Q: The target is a TfoX N-terminal domain-containing protein from Micrococcales.

Target sequence: MDAAGEELADRVRALLTFGGDVEEKRMFGTRAFLVDGHILVGARSGGVLLVRVQEENGAALVTRPGVATAVMGPRTMGTGWLDVSPSATADDEALAFWLDVAREDASGLH

Starting minibinder: SLEERVEKMEKEIRKEIKELMSDPNLTQDDVYRKAFHIRKKIQAFLKKLEKEGVPAEEIEEAFKRLMKLLIRLAIQALPKADQ

The two are predicted to dock like this:
Amino acid sequence: MDAAGEELADRVRALLTFGGDVEEKRMFGTRAFLVDGHILVGARSGGVLLVRVQEENGAALVTRPGVATAVMGPRTMGTGWLDVSPSATADDEALAFWLDVAREDASGLH
Amino acid sequence: SLEERVEKMEKEIRKEIKELMSDPNLTQDDVYRKAFHIRKKIQAFLKKLEKEGVPAEEIEEAFKRLMKLLIRLAIQALPKADQ
Repeated sequence: MDAAGEELADRVRALLTFGGDVEEKRMFGTRAFLVDGHILVGARSGGVLLVRVQEENGAALVTRPGVATAVMGPRTMGTGWLDVSPSATADDEALAFWLDVAREDASGLH
Repeated sequence: SLEERVEKMEKEIRKEIKELMSDPNLTQDDVYRKAFHIRKKIQAFLKKLEKEGVPAEEIEEAFKRLMKLLIRLAIQALPKADQ
């Protein structure tokens, strides 16, 4: 994973450390952050944030600037997996927002 | 009562997001900043409850309830890419 991805991972880790319920796993090109065995977010190469959401919410969110359905290798994922551009997470306030979105959607899945 | 205090916080959240959405020049950054600001208010409110001896279970429930409202409203406030 490139330097931009590592920096994003560090930022995500810092913002998610409270609570102590987050696990990290290495996936190809992605540092995944999990709650209760479910992927919440991931830091990807180029500083792209992978965000897991309910498909219905993802369908609404992909119309927002800097948001697209995730691409994993040659595969485009459904709207339950979003790629959020580095510009959309440039400030810690913006990154915190997307982490809160992911965490709220995970709560709704339970 | 705790319930009345949480309801008052919910009214505040709704008011702040409604005022934010009245801005015809609203940007995504404005929504991010407002959401972050409100999150800080929620955290401060919960810290006060903790100091007053409110049980952790009730604090956790209040946090989930208030954050659920905030994020739902903030998502609705986000401007669309072609708008």

A: Every structure and outcome here is a computed prediction, not a measurement.

Q: What does the binder replacement I75T do in the first round?

A: It is predicted to impair binding severely. I75, on the binder's third helix, rests against target V101, and with threonine no reliable bound arrangement emerges. A smaller, more polar side chain probably suits this hydrophobic spot poorly. The starting design remains the template, meaning the best design so far.

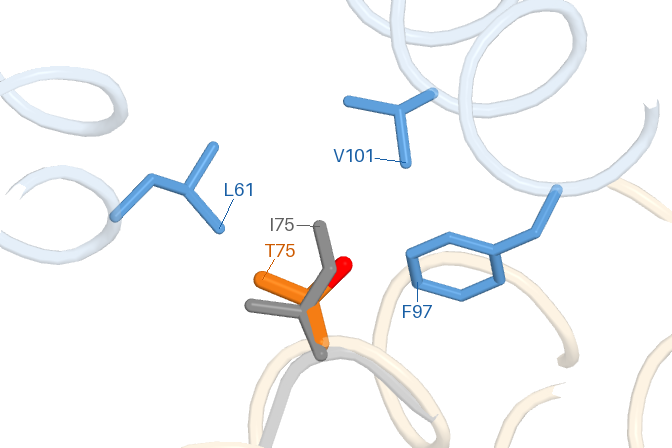
I75T overlaid on the earlier pose near target L61, F97 and V101, with the old side chain gray, the new one orange and target residues blue. The close-ups each come from a single predicted structure, whose polar contacts are dashed; only those that persist from model to model count as bonds in the text.

Q: What about Y32L with I59V?

A: Predicted binding is improved, and both enter the template. On helix 2, leucine keeps tyrosine's contacts with target A94 and F97 but not E93, while V59 gains a contact with target F18. Binder D29 also no longer sits near the like-charged target D91. Better hydrophobic fit may contribute, but neither replacement can be credited alone.

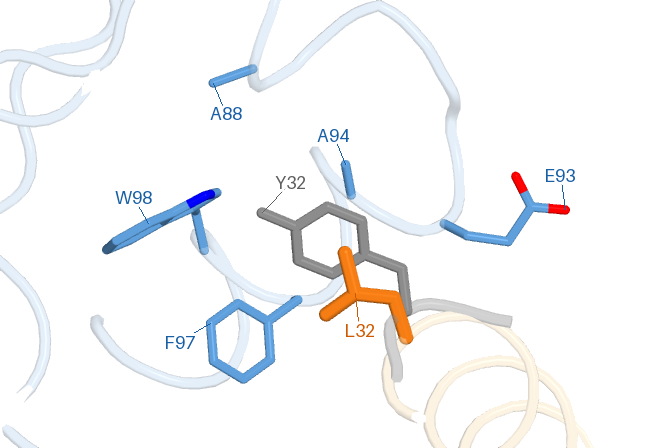
Y32L beside target E93, A94 and F97.

Q: And A81G with Q83R?

A: The modelled interaction gets weaker. In the binder's tail, A81 lies against target T63 and R64, and Q83 grazes target R64 and P65. Neither new residue holds a steady contact, suggesting a looser tail, so the template stays.

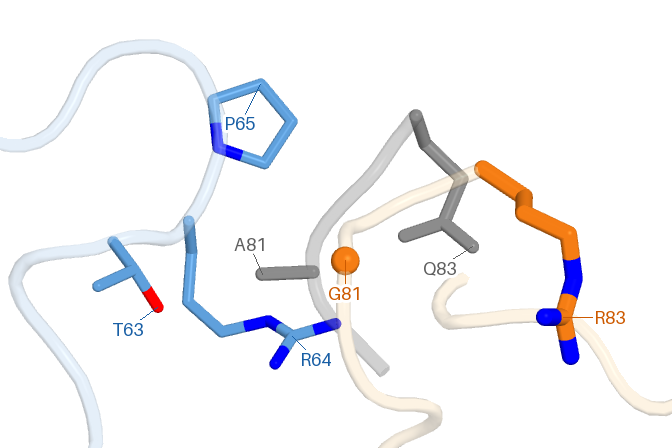
A81G and Q83R near target T63, R64 and P65.

Q: How does I71N fare?

A: This variant is expected to be a much weaker binder. I71, on helix 3, nestles among target D100, V101 and E104, whereas asparagine yields no dependable complex. This template seems to rely on that nonpolar packing.

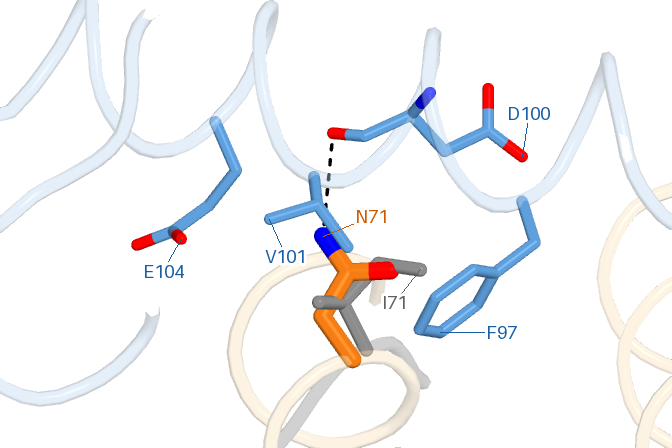
I71N among target F97, D100, V101 and E104.

Q: What about I71L?

A: It is also predicted to weaken binding greatly. Leucine matches isoleucine in size and hydrophobicity, yet the binder can no longer be placed reliably. Side-chain branching may therefore matter near target V101 in this template, which keeps I71.

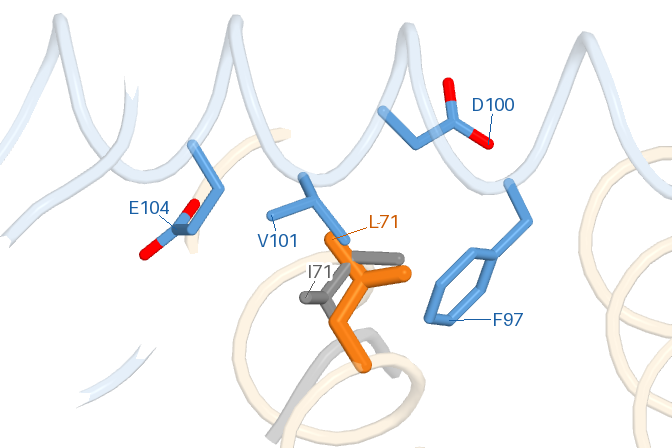
I71L among target F97, D100, V101 and E104.

Q: What happens with L78V and Q83G?

A: Predicted binding is sharply reduced, and both are dropped. Tail residue L78 leans on target R64, which Q83 only brushes. The variant has no trustworthy bound structure, so this round cannot separate their effects.

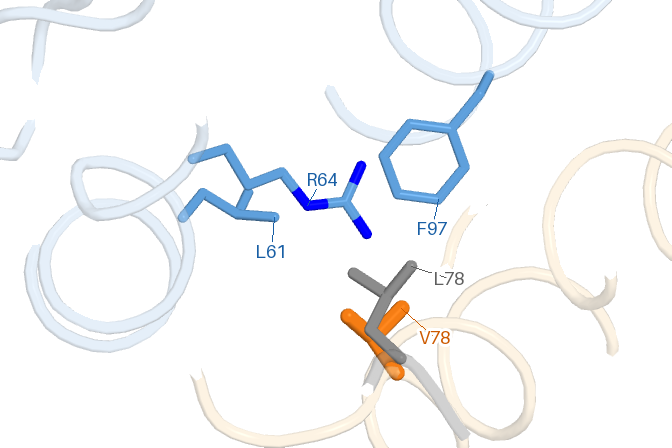
L78V near target L61, R64 and F97.

Q: And Q43L with L70K?

A: The pair is predicted to strengthen binding and joins the template. L43 settles against target F18, which glutamine hardly reaches. K70 forms a salt bridge with target D100, where leucine has no steady contact. Both make chemical sense, pairing a hydrophobe with an aromatic ring and a base with an acid, though their shares are unknown.

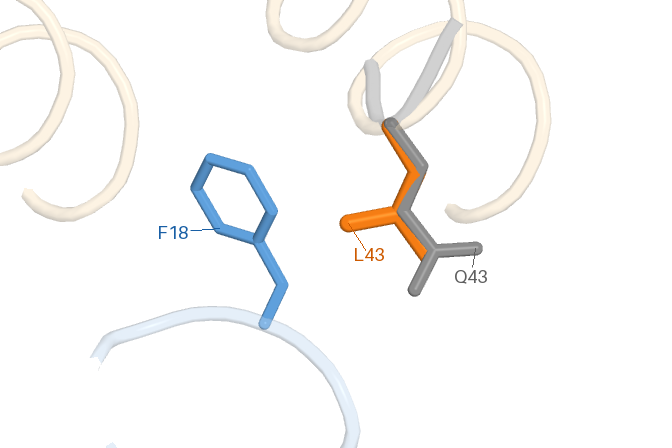
Q43L beside target F18.

Q: What does M67Y do?

A: The modelled interaction gets far weaker. M67, on helix 3, lies against target D100, and tyrosine leaves no convincing complex. A rigid ring may not fit where flexible methionine does, and M67 stays.

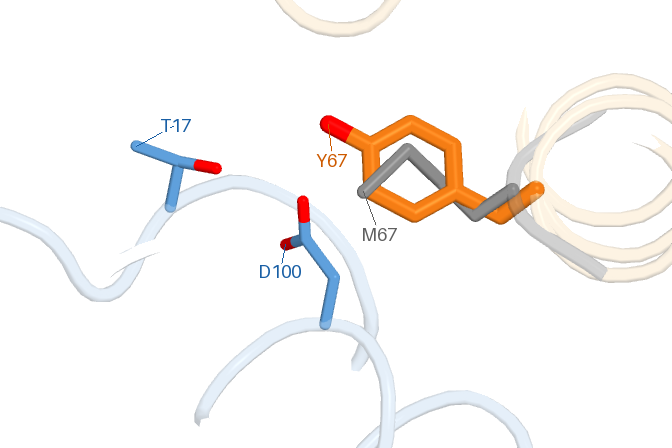
M67Y near target T17 and D100.

Q: How about L32A with E60Y?

A: Together they are predicted to impair binding heavily, so neither is kept. Alanine trades leucine's packing on target A94 and F97 for faint touches on target E93 and F97. E60 only skims target G19, while Y60 packs and hydrogen-bonds with target D21, but binder E50, M67 and I75 lose contacts. Lost packing plausibly outweighs the new bond.

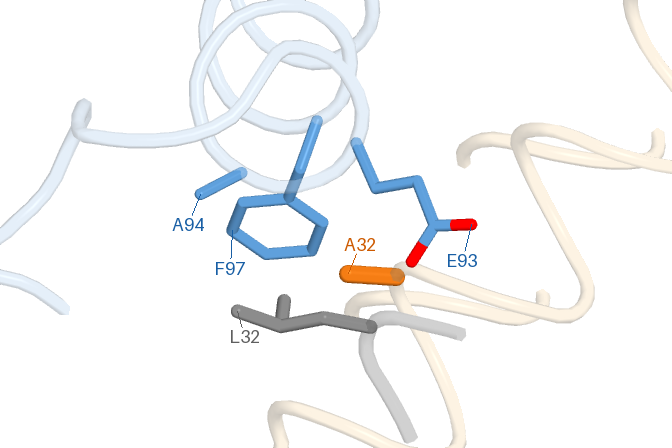
L32A beside target E93, A94 and F97.

Q: And R39I with P79F?

A: The result is expected to be a far weaker binder and is set aside. R39 packs against target A96, forms a salt bridge with target D100 and hydrogen-bonds to the backbone of target L15. P79 makes a backbone hydrogen bond to target R64. The variant has no reliable placement. Isoleucine cannot supply arginine's polar links, though P79F may share the blame.

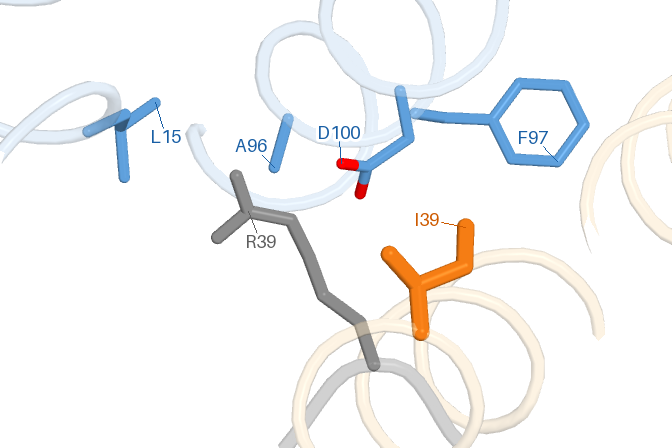
R39I near target L15, A96 and D100.

Q: What comes of Q28A with K64A?

A: Predicted binding is essentially unchanged, and the template stays. Binder Q28 and P79 lose their hydrogen bonds to target R64, but binder D82 gains a salt bridge to it, perhaps compensating. Binder position 64 only grazes target S107 either way.

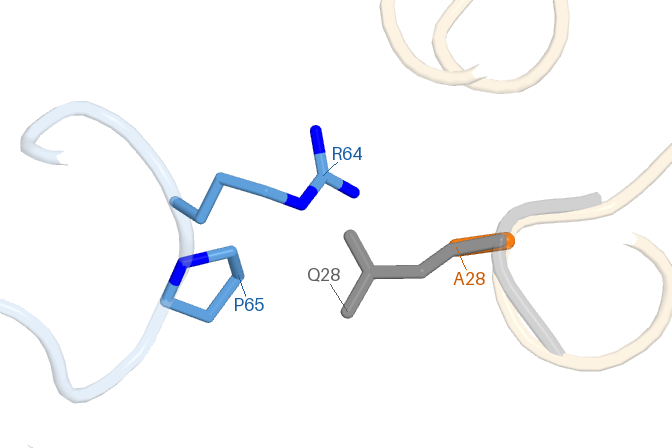
Q28A beside target R64 and P65.

Q: And Q28G with Q76K?

A: This pair is predicted to weaken binding and is not adopted. Target R64 swaps partners as in the previous round, and binder position 76 has no steady contact before or after. Binder I75, however, loses target F97. Glycine may loosen helix 2, but its effect is not isolated.

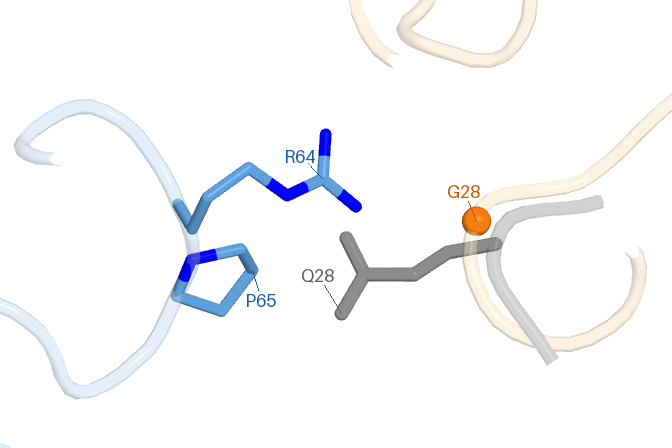
Q28G beside target R64 and P65.

Q: What about L46V with E50S?

A: The modelled interaction stays about the same, so the template stands. Both original helix 2 residues touch target F18. Valine keeps that contact and serine does not, suggesting that the one from E50 is dispensable.

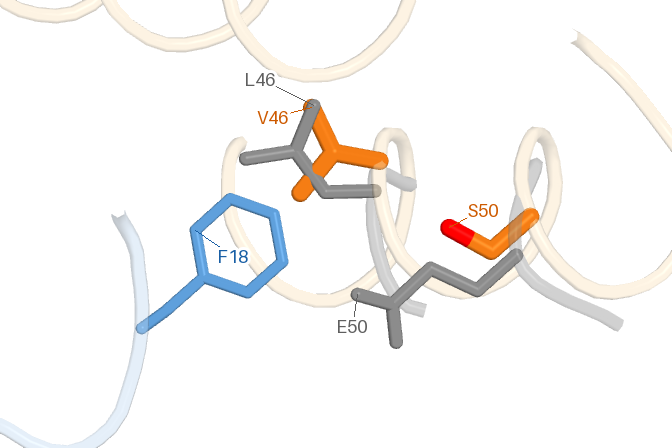
L46V and E50S near target F18.

Q: How do F63W and A74Y fare?

A: Predicted binding is greatly reduced, and both are discarded. F63 contacts target F18 and R103, while tryptophan keeps only F18. Y74 presses on target F97, which alanine scarcely reaches, but binder I71 loses target F97 and D100, and I75 loses target L61. The added bulk may displace helix 3.

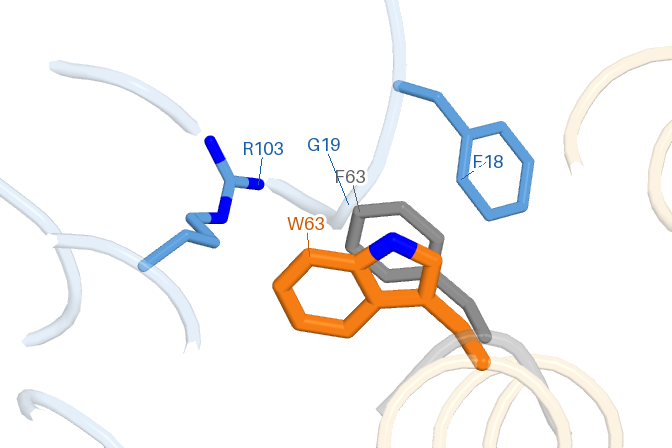
F63W near target F18, G19 and R103.

Q: What does L78V do alone?

A: It is predicted to impair binding markedly, so L78 stays. Leucine's packing on target R64 gives way to a backbone hydrogen bond, while binder P79 loses its own bond there, and I71 and I75 each shed a contact. The shorter valine seems to unsettle the tail and adjoining helix.

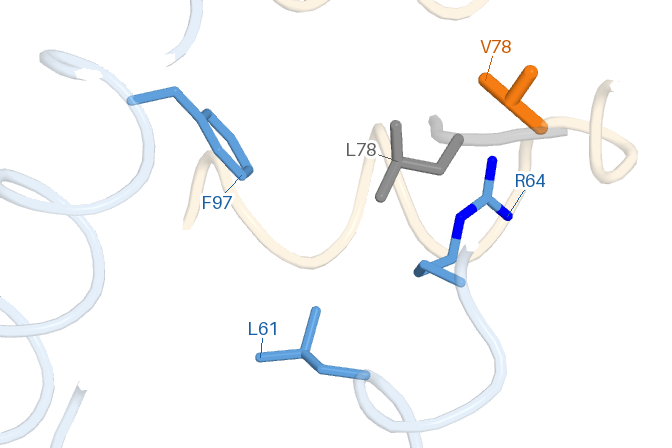
L78V near target L61, R64 and F97.

Q: And F63R?

A: The modelled interaction gets stronger, and R63 enters the template. Arginine preserves packing on target F18 and R103 and adds a salt bridge to target E104, which apparently outweighs repulsion from R103. Binder K68 also gains a hydrogen bond to target S107, although V59 loses target F18.

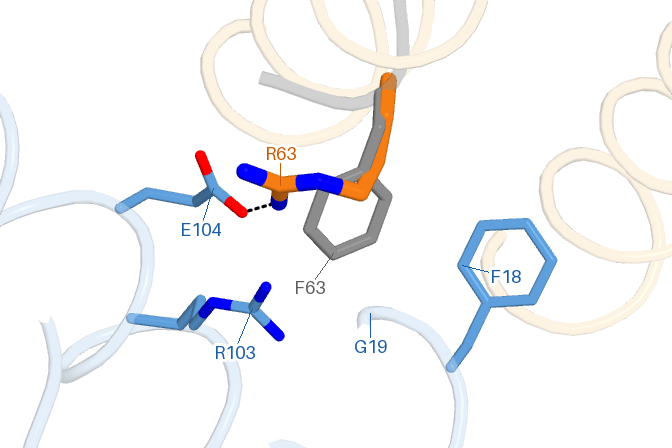
F63R near target F18, R103 and E104.

Q: What happens with M9L and I71N?

A: Predicted binding is roughly unchanged, and neither is carried forward. Position 9, on helix 1, has no steady contact either way. N71 loses isoleucine's contact with target F97, keeps target D100 and V101, and hydrogen-bonds to the D100 backbone. I71N is very costly on the earlier template, so the since-added L43, K70 and R63 may cushion it, though a role for M9L is not excluded.

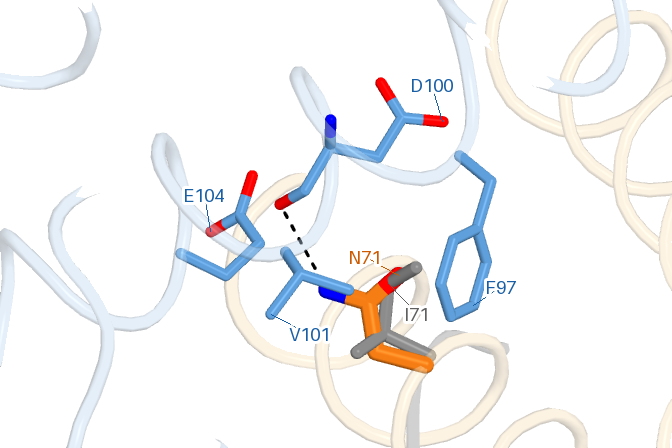
I71N among target F97, D100, V101 and E104.

Q: And K47Q with K64R?

A: The variant is expected to bind about as well as the template, which is retained. Glutamine loses a faint touch on target F18. Lysine 64 skims target E104, and arginine there skims both that and target S107. Both binder positions appear peripheral.

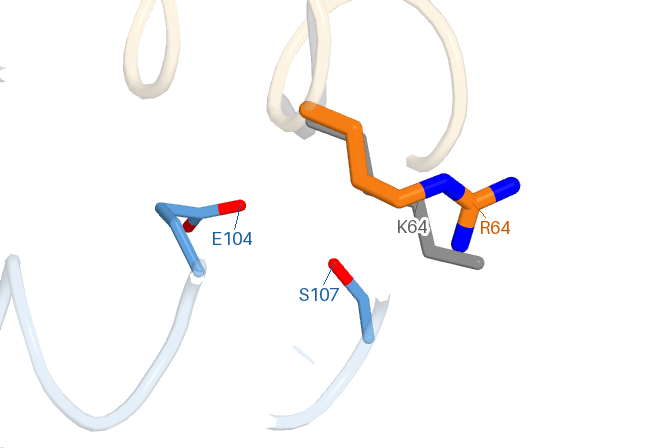
Binder K64R near target E104 and S107.

Q: Which design is best overall?

A: The one carrying Y32L, Q43L, I59V, F63R and L70K, which is expected to be a far stronger binder than the start and has a confidently modelled interface.

Its sequence: SLEERVEKMEKEIRKEIKELMSDPNLTQDDVLRKAFHIRKKILAFLKKLEKEGVPAEEVEEARKRLMKLKIRLAIQALPKADQ

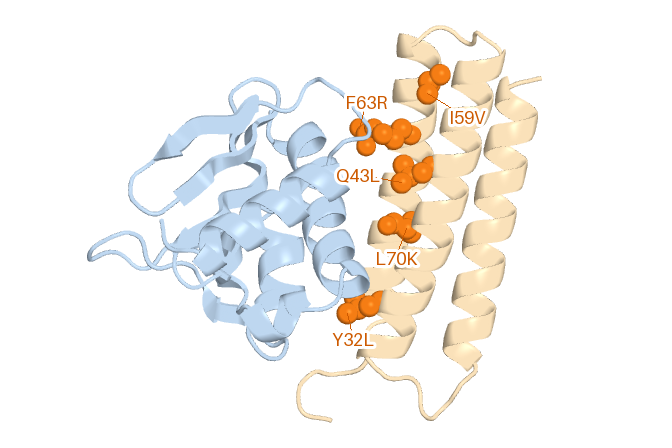
The final complex, with the target pale blue, the binder pale orange and side chains that differ from the start as orange spheres.

Q: What does this target want from a binder?

A: The predictions favor snug hydrophobic packing combined with long, positive side chains. Binder R39 and K70 pair with target D100, and binder R63 with target E104. Aliphatic side chains at binder positions 32, 71 and 75 gather around target F97, and those at 43 and 46 cover target F18. Flexible M67 suits helix 3, while the tail's L78 and A81 rest on the target loop around R64.

They disfavor shortening L78, making I75 smaller and polar, or placing a bulky ring at 67. Paired replacements also caution against shrinking L32, removing R39, enlarging 63 and 74 with big aromatics, and introducing glycine at 28 or 81. Isoleucine is the safest choice at 71, where tolerance appears to depend on the rest of the interface.